The starting design is a 126-residue nanobody set against the DNA-binding domain of an excisionase-family protein from Actinomyces. All structures and changes in binding described here come from computation, and none has been measured.

Target sequence: MKPTNITAARFAAAADLSMTTVRSLIAKGDLHVVRLGRNVRIPISEFARLGLDPPDLSDLGEKQPTA

Starting nanobody sequence: EVQLVESGGGLVQAGDSLRLSCTASGRTFSINATAWFRQAPGKEREFVSVIELRSGATDYADSVRGRFSISADSAKNTVYLQMNSLKPEDTAVYYCAVFLRRSTGLPILDVLYSHWGQGTQVTVSS

Co-folded model of the target and the binder:
């Protein structure tokens, strides 16, 4: 499974940022999100837009990808 | 272990040019990217420009694209920000910062940068 978006928690871990920082970036509009029902997800393309290498998600368990 | 000193700030008139310098010392071989940020009084710090030092790739905030140019002199461990066609809204303290993690990209968020200079004031009068 190759997800096109990830949870905010996965983004925080991959970017080496606290969840408080990630929530602040979302609130300021610096980090773009997609709403999938009640969930907030981060598009994988945000890594490239922000100048970061995307994480390798291929080895992760089923709990990482949702919707 | 990595120290950064900005210089070149000052008071100028709208339309003038300035060149800022960011000189690194210490463990400079660890630096993968150098960026400029700026902070006007009462505002949040904002991204200005970044250069990736191995490739020479650059990026700019939309507000400065076409007016500012970033470059590096690896022999002097110095990164420059050439600021042309300065406007009053460019008034700010300008900071350089370095990114020590491996990346193929050009990081634009200040929270990703670990080491910062003390800043240099740029004031642009009308």
């Amino acid at each position: 499974m190759k997800p096109t978006n990830i949870t905010a928690a996965r983004f925080a871990a991959a970017a080496d940022l606290s969840m408080t920082t990630v929530r602040s970036l979302i609130a300021k509009g610096d980090l773009h999100v997609v709403r999938l029902g009640r969930n907030v997800r981060i598009p994988i393309s945000e890594f490239a837009r922000l100048g970061l290498d995307p994480p390798d998600l291929s080895d992760l368990g089923e709990k990482q990808p949702t919707a | 272990e990595v120290q950064l000193v900005e210089s070149g700030g000052g008071l100028v008139q709208a339309g003038d040019s300035l060149r800022l310098s960011c000189t690194a010392s210490g463990r400079t071989f660890s630096i993968n990217a150098t960026a400029w940020f700026r902070q006007a009084p009462g505002k949040e710090r904002e991204f200005v420009s970044v250069i990736e030092l191995r490739s020479g790739a650059t990026d700019y905030a939309d507000s400065v694209r076409g007016r500012f140019s970033i470059s590096a002199d690896s022999a002097k461990n110095t990164v420059y920000l050439q600021m042309n066609s300065l406007k009053p809204e460019d008034t700010a303290v300008y900071y350089c910062a370095v990114f020590l993690r491996r990346s193929t990209g050009l990081p634009i968020l200040d929270v990703l940068y670990s080491h910062w200079g003390q800043g240099t004031q740029v004031t642009v009068s009308s």

Residues are numbered sequentially along each chain, not by an antibody scheme. The nanobody sits on the target almost entirely through its CDR3 loop. Its Ile108, Leu109, Val111 and Leu112 cover a largely hydrophobic patch made of the target's Leu17, Thr21, Leu25, Leu50 and Leu52. Backbone hydrogen bonds join binder Leu106 to target Gly51, and binder Ile108 to target Leu50.

Polar contacts surround this core. The binder's Arg101 reaches the target's Ala15 backbone and Asp16, while its Ser103 and Thr104 hydrogen-bond to the target's Gly51 and Asp53, respectively. From the framework, Glu44 forms a salt bridge with the target's Lys28.

Each variant carries one or more swaps in the nanobody and is compared with the running best, initially the starting design.

## Variant 1: position 112

What the p.Leu112Phe variant is predicted to do to binding, relative to the running best, is improve it greatly. Leucine at this CDR3 position lies against the target's Leu17 and Leu52. Phenylalanine keeps both and also reaches Leu50, so its broad ring probably covers this leucine cluster more completely. The swap is carried forward.

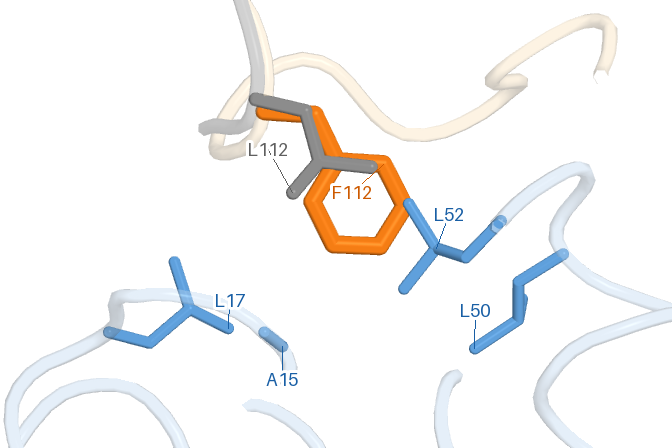
The p.Leu112Phe swap is shown with the old side chain in gray, the new one in orange and target Ala15, Leu17, Leu50 and Leu52 in blue. Throughout, dashed lines are the polar contacts of just the one model drawn; the description keeps to bonds found in a majority of the models.

## Variant 2: positions 52 and 108

The p.Glu52Asn, p.Ile108Phe variant is built from the running best, and toward the target it is the stronger predicted binder. Binder position 52, in CDR2, makes no lasting contact either way. Phe108 still rests on the target's Leu50, though without isoleucine's backbone hydrogen bond. At the target's Gly51, binder Leu106 loses its bond while Ser103 and Pro107 gain contacts. Neither swap can be credited separately here, and both are kept.

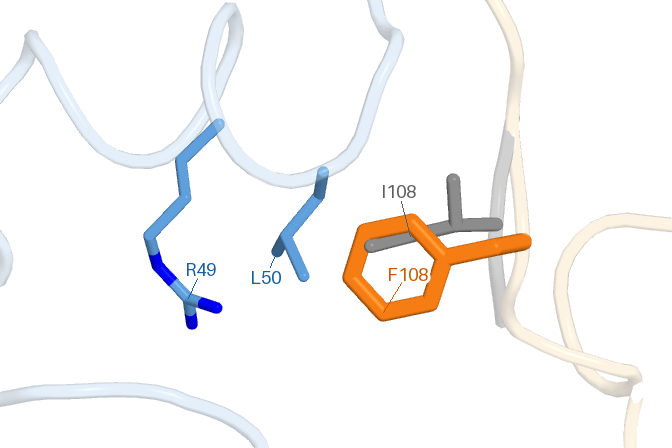
The p.Ile108Phe swap is shown beside target Arg49 and Leu50.

## Variant 3: positions 101, 105 and 108

Introduced into the running best, p.Arg101Ala, p.Gly105Leu and p.Phe108Tyr severely impair predicted binding. Alanine gives up arginine's hydrogen bonds to the backbone of the target's Ala14 and Ala15. Leu105 gains contact with target Ala48 and Gly51, and Tyr108 adds a backbone bond to Leu50, but binder Ser103, Pro107 and Leu109 all lose contacts. The new contacts apparently fail to compensate, and the swaps are dropped.

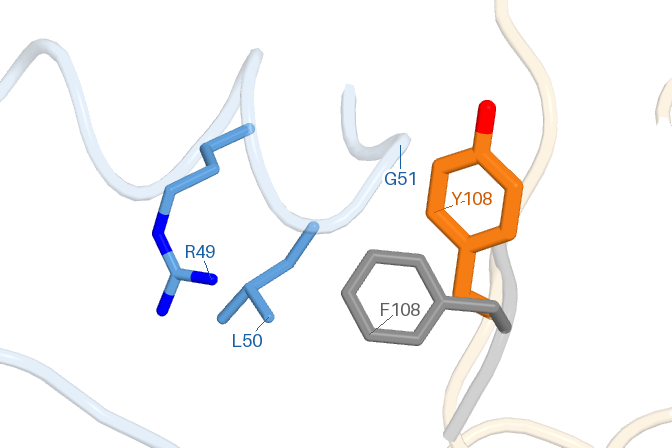
The p.Phe108Tyr swap is shown with target Arg49, Leu50 and Gly51.

## Variant 4: positions 33, 34 and 106

Of the two, the running best and the p.Ala33Leu, p.Thr34Val, p.Leu106Phe variant, the better predicted binder is the variant. The CDR1 positions, 33 and 34, have no steady contact before or after. Where Leu106 only grazes the target, Phe106 forms a backbone hydrogen bond with its Gly51.

The binder also gains a salt bridge from Glu44 to target Lys28 and a backbone bond from Gly105 to target Asp53, while Phe99 leaves target Leu52 and Arg101 leaves target Ala15. The loop may be seated better, though no single swap can claim that. This variant becomes the running best.

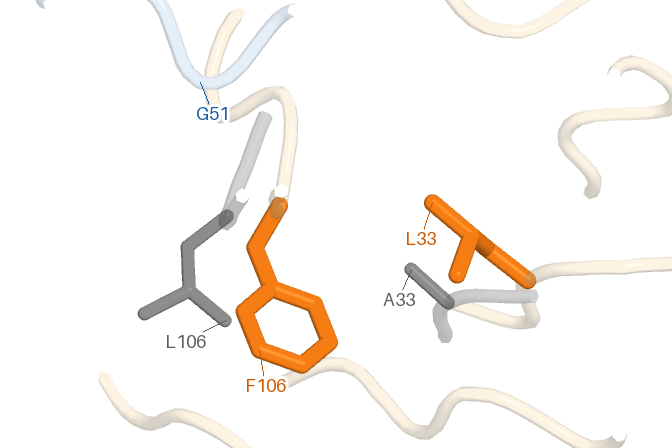
The p.Leu106Phe and p.Ala33Leu swaps are shown with target Gly51.

## Variant 5: positions 99, 106 and 108

What the p.Phe99Arg, p.Phe106Leu, p.Phe108Val variant does to predicted binding is reduce it sharply. Arg99 merely brushes the target's Leu52, and Leu106 keeps the backbone bond to Gly51. Val108 loses both the hydrogen bond and the close fit that Phe108 now has with target Leu50, and the binder's Glu44 salt bridge disappears. Thinner coverage of Leu50 may contribute. The running best stands.

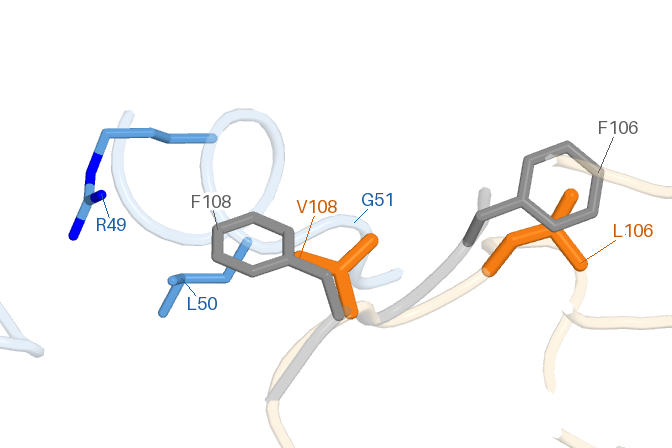
The p.Phe108Val and p.Phe106Leu swaps are shown near target Arg49, Leu50 and Gly51.

## Variant 6: positions 101, 102 and 108

Built from the running best, the p.Arg101Met, p.Arg102Tyr, p.Phe108Val variant is predicted to be much the weaker binder. Met101 leans on the target's Asp16 in place of arginine's hydrogen bond to Ala14. Position 102 stays marginal to target Asp53, and this time Val108 retains its contacts with Leu50. Removing two positive charges near target aspartates could matter, as could the smaller side chain at 108. None of the swaps is kept.

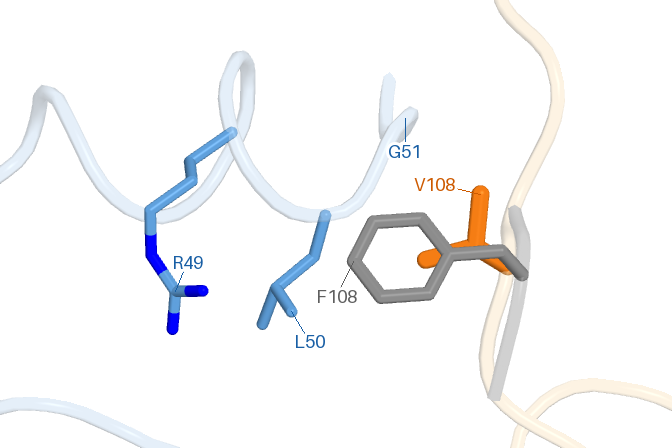
The p.Phe108Val swap is shown against target Arg49, Leu50 and Gly51.

## Variant 7: positions 104, 106 and 108

Placed in the running best, p.Thr104Ser, p.Phe106Arg and p.Phe108Tyr are predicted to impair binding badly. Yet Ser104 still bonds to the target's Asp53, Arg106 to Gly51 and Tyr108 to Leu50, so the contacts do not explain the loss. Each swap makes its position more polar, which may suit this loop poorly. The variant is set aside.

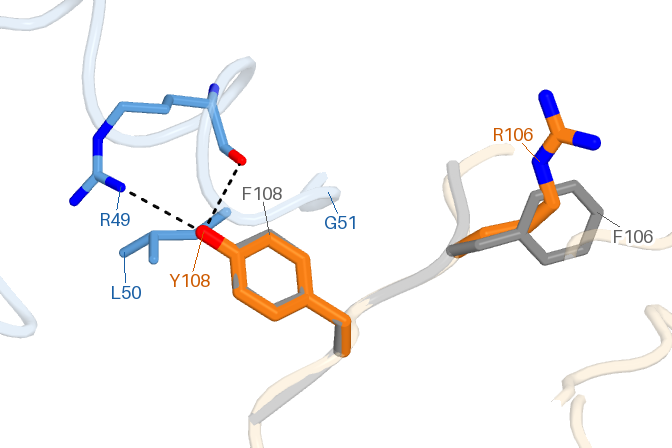
The p.Phe108Tyr and p.Phe106Arg swaps are shown with target Arg49, Leu50 and Gly51.

## Variant 8: position 108

Between the running best and the p.Phe108Ile variant, the better predicted binder is the running best. Isoleucine preserves the backbone bond and side-chain contact with the target's Leu50, and binder Leu109 even gains target Leu25. Because this swap stands alone, it shows a preference for phenylalanine, perhaps for the broader surface it lays on Leu50. Phe108 stays.

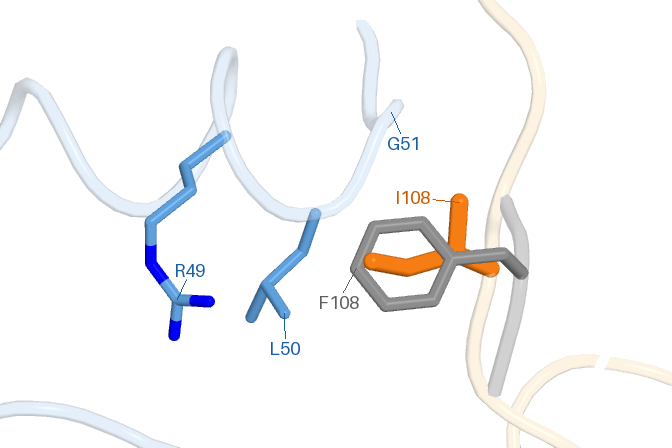
The p.Phe108Ile swap is shown beside target Arg49, Leu50 and Gly51.

## Variant 9: positions 100 and 108

What the p.Leu100Val, p.Phe108Ile variant is expected to do to binding is reduce it. Neither residue at binder position 100 holds a contact, and Ile108 again meets the target's Leu50 as phenylalanine does. The result resembles that of p.Phe108Ile alone, with no sign that Val100 makes up for the missing ring. Both swaps are discarded.

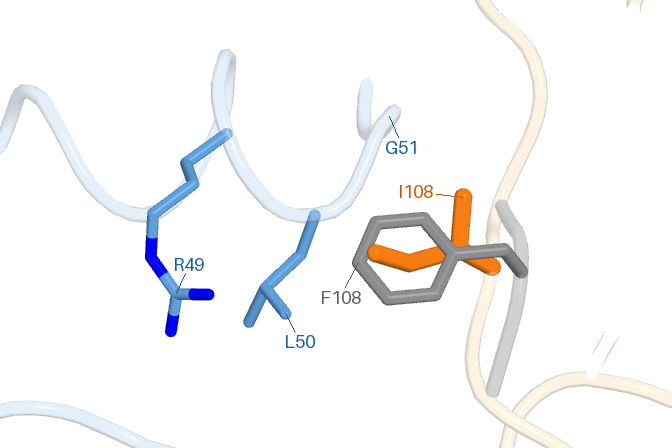
The p.Phe108Ile swap in this variant is shown with target Arg49, Leu50 and Gly51.

## Variant 10: position 112

The p.Phe112Ser variant, made from the running best, is by far the weaker predicted binder. Phenylalanine spans the target's Leu17, Leu50 and Leu52, whereas the serine variant cannot be placed reliably on the target at all. A small polar side chain would leave those leucines uncovered, which suggests that Phe112 anchors the interface. It is retained.

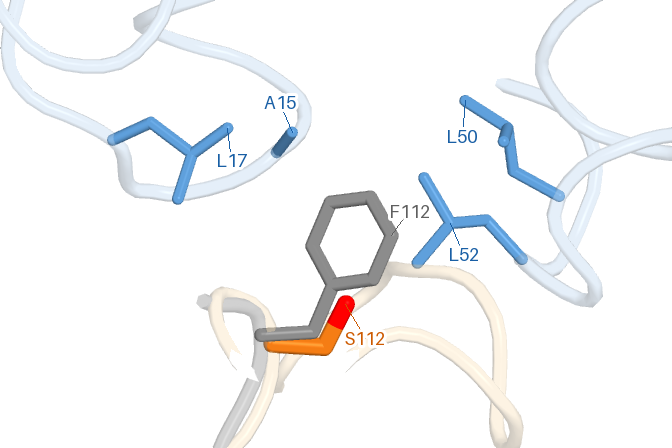
The p.Phe112Ser swap is laid onto the earlier design's pose, with target Ala15, Leu17, Leu50 and Leu52.

## Variant 11: position 106

Swapped into the running best, p.Phe106Asn greatly impairs predicted binding and leaves no trustworthy binding arrangement. The only steady contact of Phe106 is its backbone bond to the target's Gly51, which asparagine could in principle also make. The side chain therefore seems to matter in a way the contacts do not reveal, possibly by supporting the loop's shape. Phe106 remains.

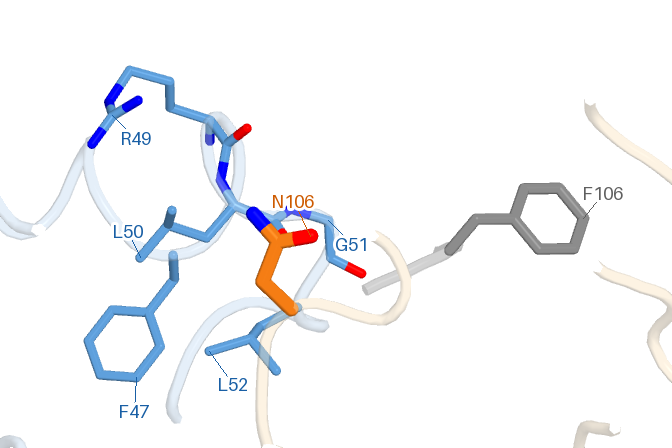
The p.Phe106Asn swap is laid onto the earlier design's pose, near target Phe47 and Arg49 through Leu52.

## Variant 12: positions 105 and 106

Of the running best and the p.Gly105Phe, p.Phe106Lys variant, the running best is predicted to bind far better. Its Gly105 and Phe106 make backbone bonds to the target's Asp53 and Gly51, while the variant's position on the target is uncertain. Either added bulk at 105 or a charge in place of the ring at 106 might unsettle this close approach. Neither swap is adopted.

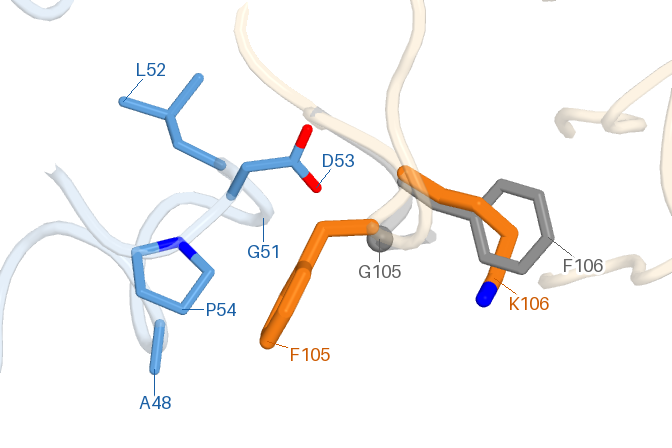
The p.Gly105Phe and p.Phe106Lys swaps are shown with target Ala48 and Gly51 through Pro54.

## Variant 13: positions 102, 106 and 108

What the p.Arg102Pro, p.Phe106Leu, p.Phe108Ile variant does to modelled binding is reduce it markedly. The swapped positions keep their contacts, and the binder even adds a salt bridge from Arg101 to target Asp16 and a contact from Leu109 to target Leu25. Ile108 is already unfavorable alone. The further loss could reflect proline's backbone constraint or the missing ring at 106, but the contacts cannot say. The running best is unchanged.

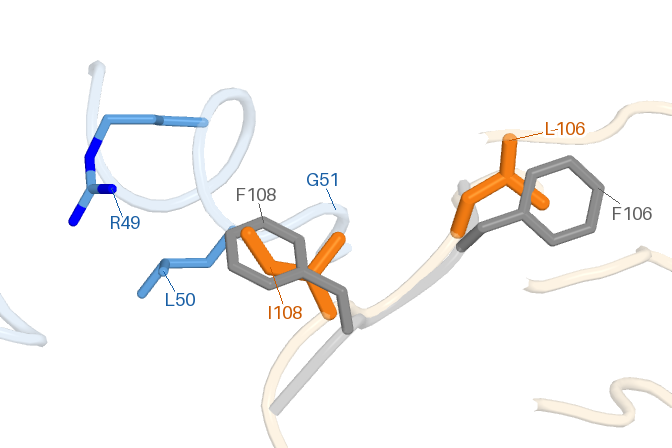
The p.Phe108Ile and p.Phe106Leu swaps are shown beside target Arg49, Leu50 and Gly51.

## Variant 14: position 103

The p.Ser103Arg variant is built from the running best and is predicted to be a much weaker binder. Serine only skims the target's Gly51 and Asp53. Arginine lies against Asp53 without forming a salt bridge, although binder Arg101 gains one with target Asp16. The contacts offer no clear cause, but a long side chain making a third consecutive arginine may be hard to accommodate. Ser103 stays.

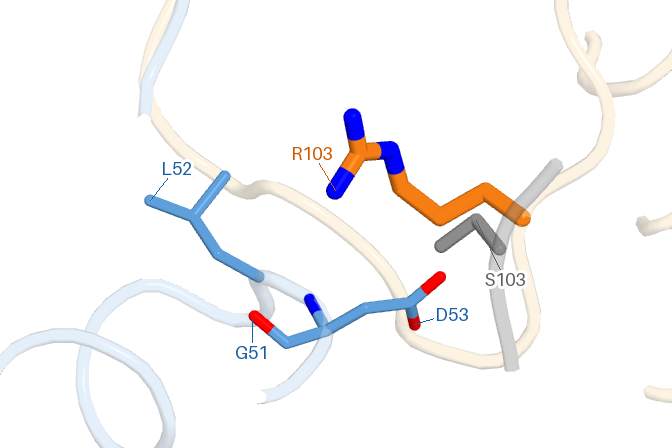
The p.Ser103Arg swap is shown with target Gly51, Leu52 and Asp53.

## Variant 15: positions 101 and 103

Added to the running best, p.Arg101Asn and p.Ser103Thr impair predicted binding. Thr103 gains a hydrogen bond to the target's Asp53, but Asn101 lacks arginine's bond to the Ala14 backbone and scarcely reaches Asp16. The loss of arginine's length and charge plausibly outweighs the gain, though the two effects are not separated. Both swaps are dropped.

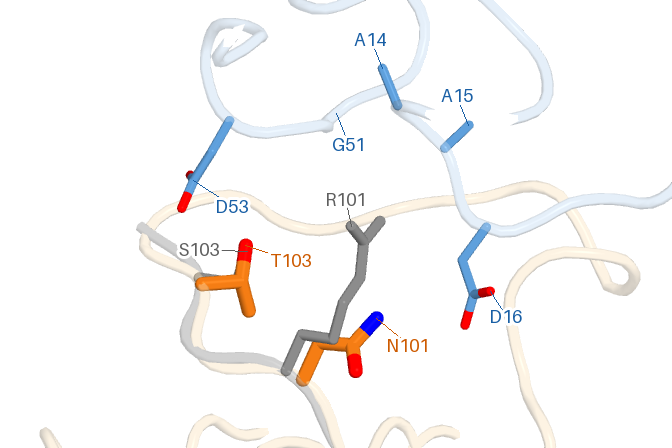
The p.Arg101Asn and p.Ser103Thr swaps are shown with target Ala14, Ala15, Asp16, Gly51 and Asp53.

## Variant 16: position 105

Of the running best and the p.Gly105Tyr variant, the better predicted binder, by a wide margin, is the running best. Glycine's backbone bonds to the target's Asp53, whereas tyrosine yields no dependable model of the complex. This lone swap agrees with the earlier variants carrying leucine or phenylalanine here, suggesting that the loop needs glycine's small size or backbone freedom. Gly105 is kept.

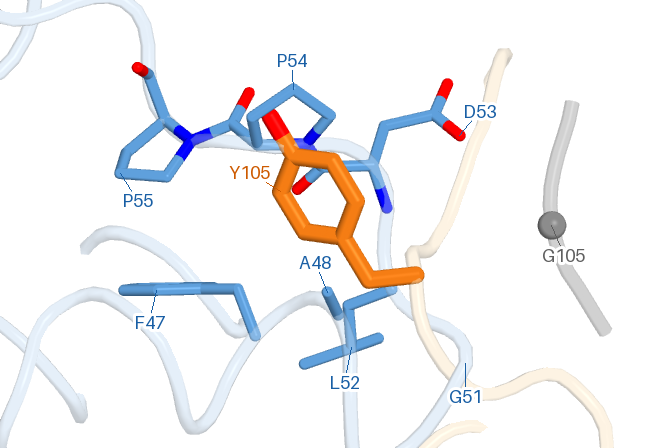
The p.Gly105Tyr swap is laid onto the earlier design's pose, near target Phe47, Ala48 and Gly51 through Pro55.

## Variant 17: positions 108 and 112

What the p.Phe108Val, p.Phe112Tyr variant is predicted to do to binding is reduce it steeply. Both phenylalanines lie on the target's leucine cluster, and without them the binder finds no convincing placement. Valine offers less surface to Leu50, and tyrosine may force a hydroxyl among Leu17, Leu50 and Leu52. Either could be responsible, and neither is carried forward.

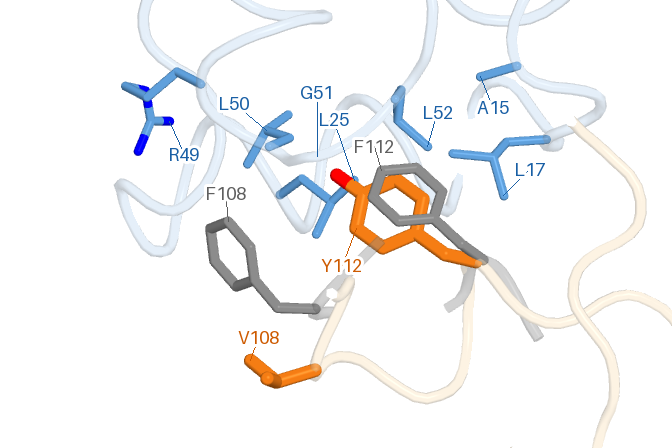
The p.Phe112Tyr and p.Phe108Val swaps are shown among target residues including Leu17, Leu25, Leu50 and Leu52.

## Variant 18: positions 102, 104 and 107

Derived from the running best, the p.Arg102Tyr, p.Thr104Asp, p.Pro107Thr variant is the far weaker predicted binder, with no well-defined fit to the target. Aspartate would put a negative charge where Thr104 hydrogen-bonds to the target's Asp53, just as the nearby positive charge of Arg102 is removed. Threonine also replaces the rigid Pro107 that rests on target Gly51 and Leu52. Any of these may contribute, and the swaps are not kept.

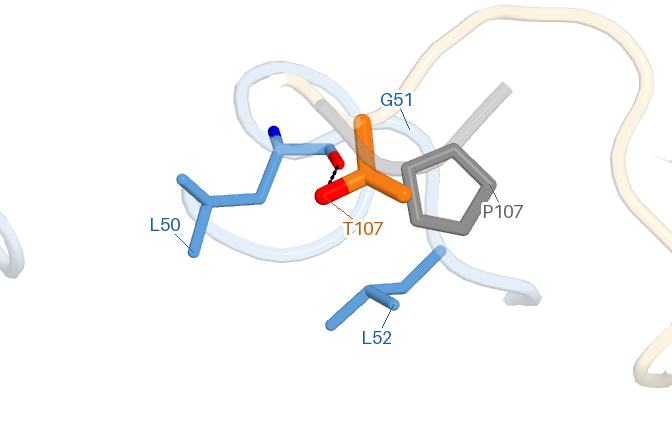
The p.Pro107Thr swap is shown with target Leu50, Gly51 and Leu52.

## The final design

The best design overall is variant 4, which combines p.Ala33Leu, p.Thr34Val, p.Glu52Asn, p.Leu106Phe, p.Ile108Phe and p.Leu112Phe. It is predicted to bind far better than the starting design, and its interface is modelled with confidence.

Final nanobody sequence: EVQLVESGGGLVQAGDSLRLSCTASGRTFSINLVAWFRQAPGKEREFVSVINLRSGATDYADSVRGRFSISADSAKNTVYLQMNSLKPEDTAVYYCAVFLRRSTGFPFLDVFYSHWGQGTQVTVSS

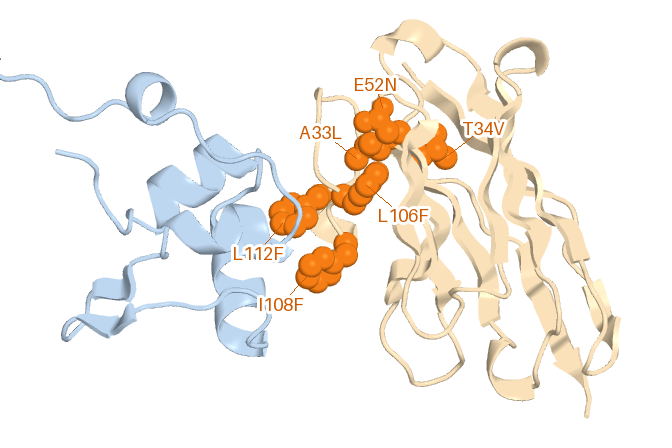
The whole final complex is shown with the target in pale blue, the binder in pale orange and the side chains that differ from the start as orange spheres.

## What this target wants from a binder

The predictions favor broad, nonpolar coverage of the target's leucines. Binder Phe112 spans Leu17, Leu50 and Leu52, and Phe108 adds to the cover on Leu50. Single swaps support phenylalanine at both positions. Binder Leu109 and Val111 extend the patch, the latter to target Thr21 and Leu25, though neither is varied here.

They also favor a loop that follows the target's Leu50 to Asp53 closely, using the backbones of binder residues 104, 105, 106 and 108. That loop does best with a hydroxyl-bearing Thr104, glycine at 105, phenylalanine at 106 and proline at 107, although 104 and 107 are changed only alongside other positions. At the rim, binder Arg101 bonds to the target's Ala14 backbone and Glu44 pairs with its Lys28, while also lying near the like charge of its Asp30. The swaps at binder positions 33, 34 and 52 make no steady contact, and their value is unresolved.

The predictions argue against serine at binder position 112, smaller aliphatic side chains at 108, polar ones at 106, bulk at 105 and arginine at 103. Extra contacts are not enough, since several variants gain a hydrogen bond or salt bridge and are still predicted to bind less well.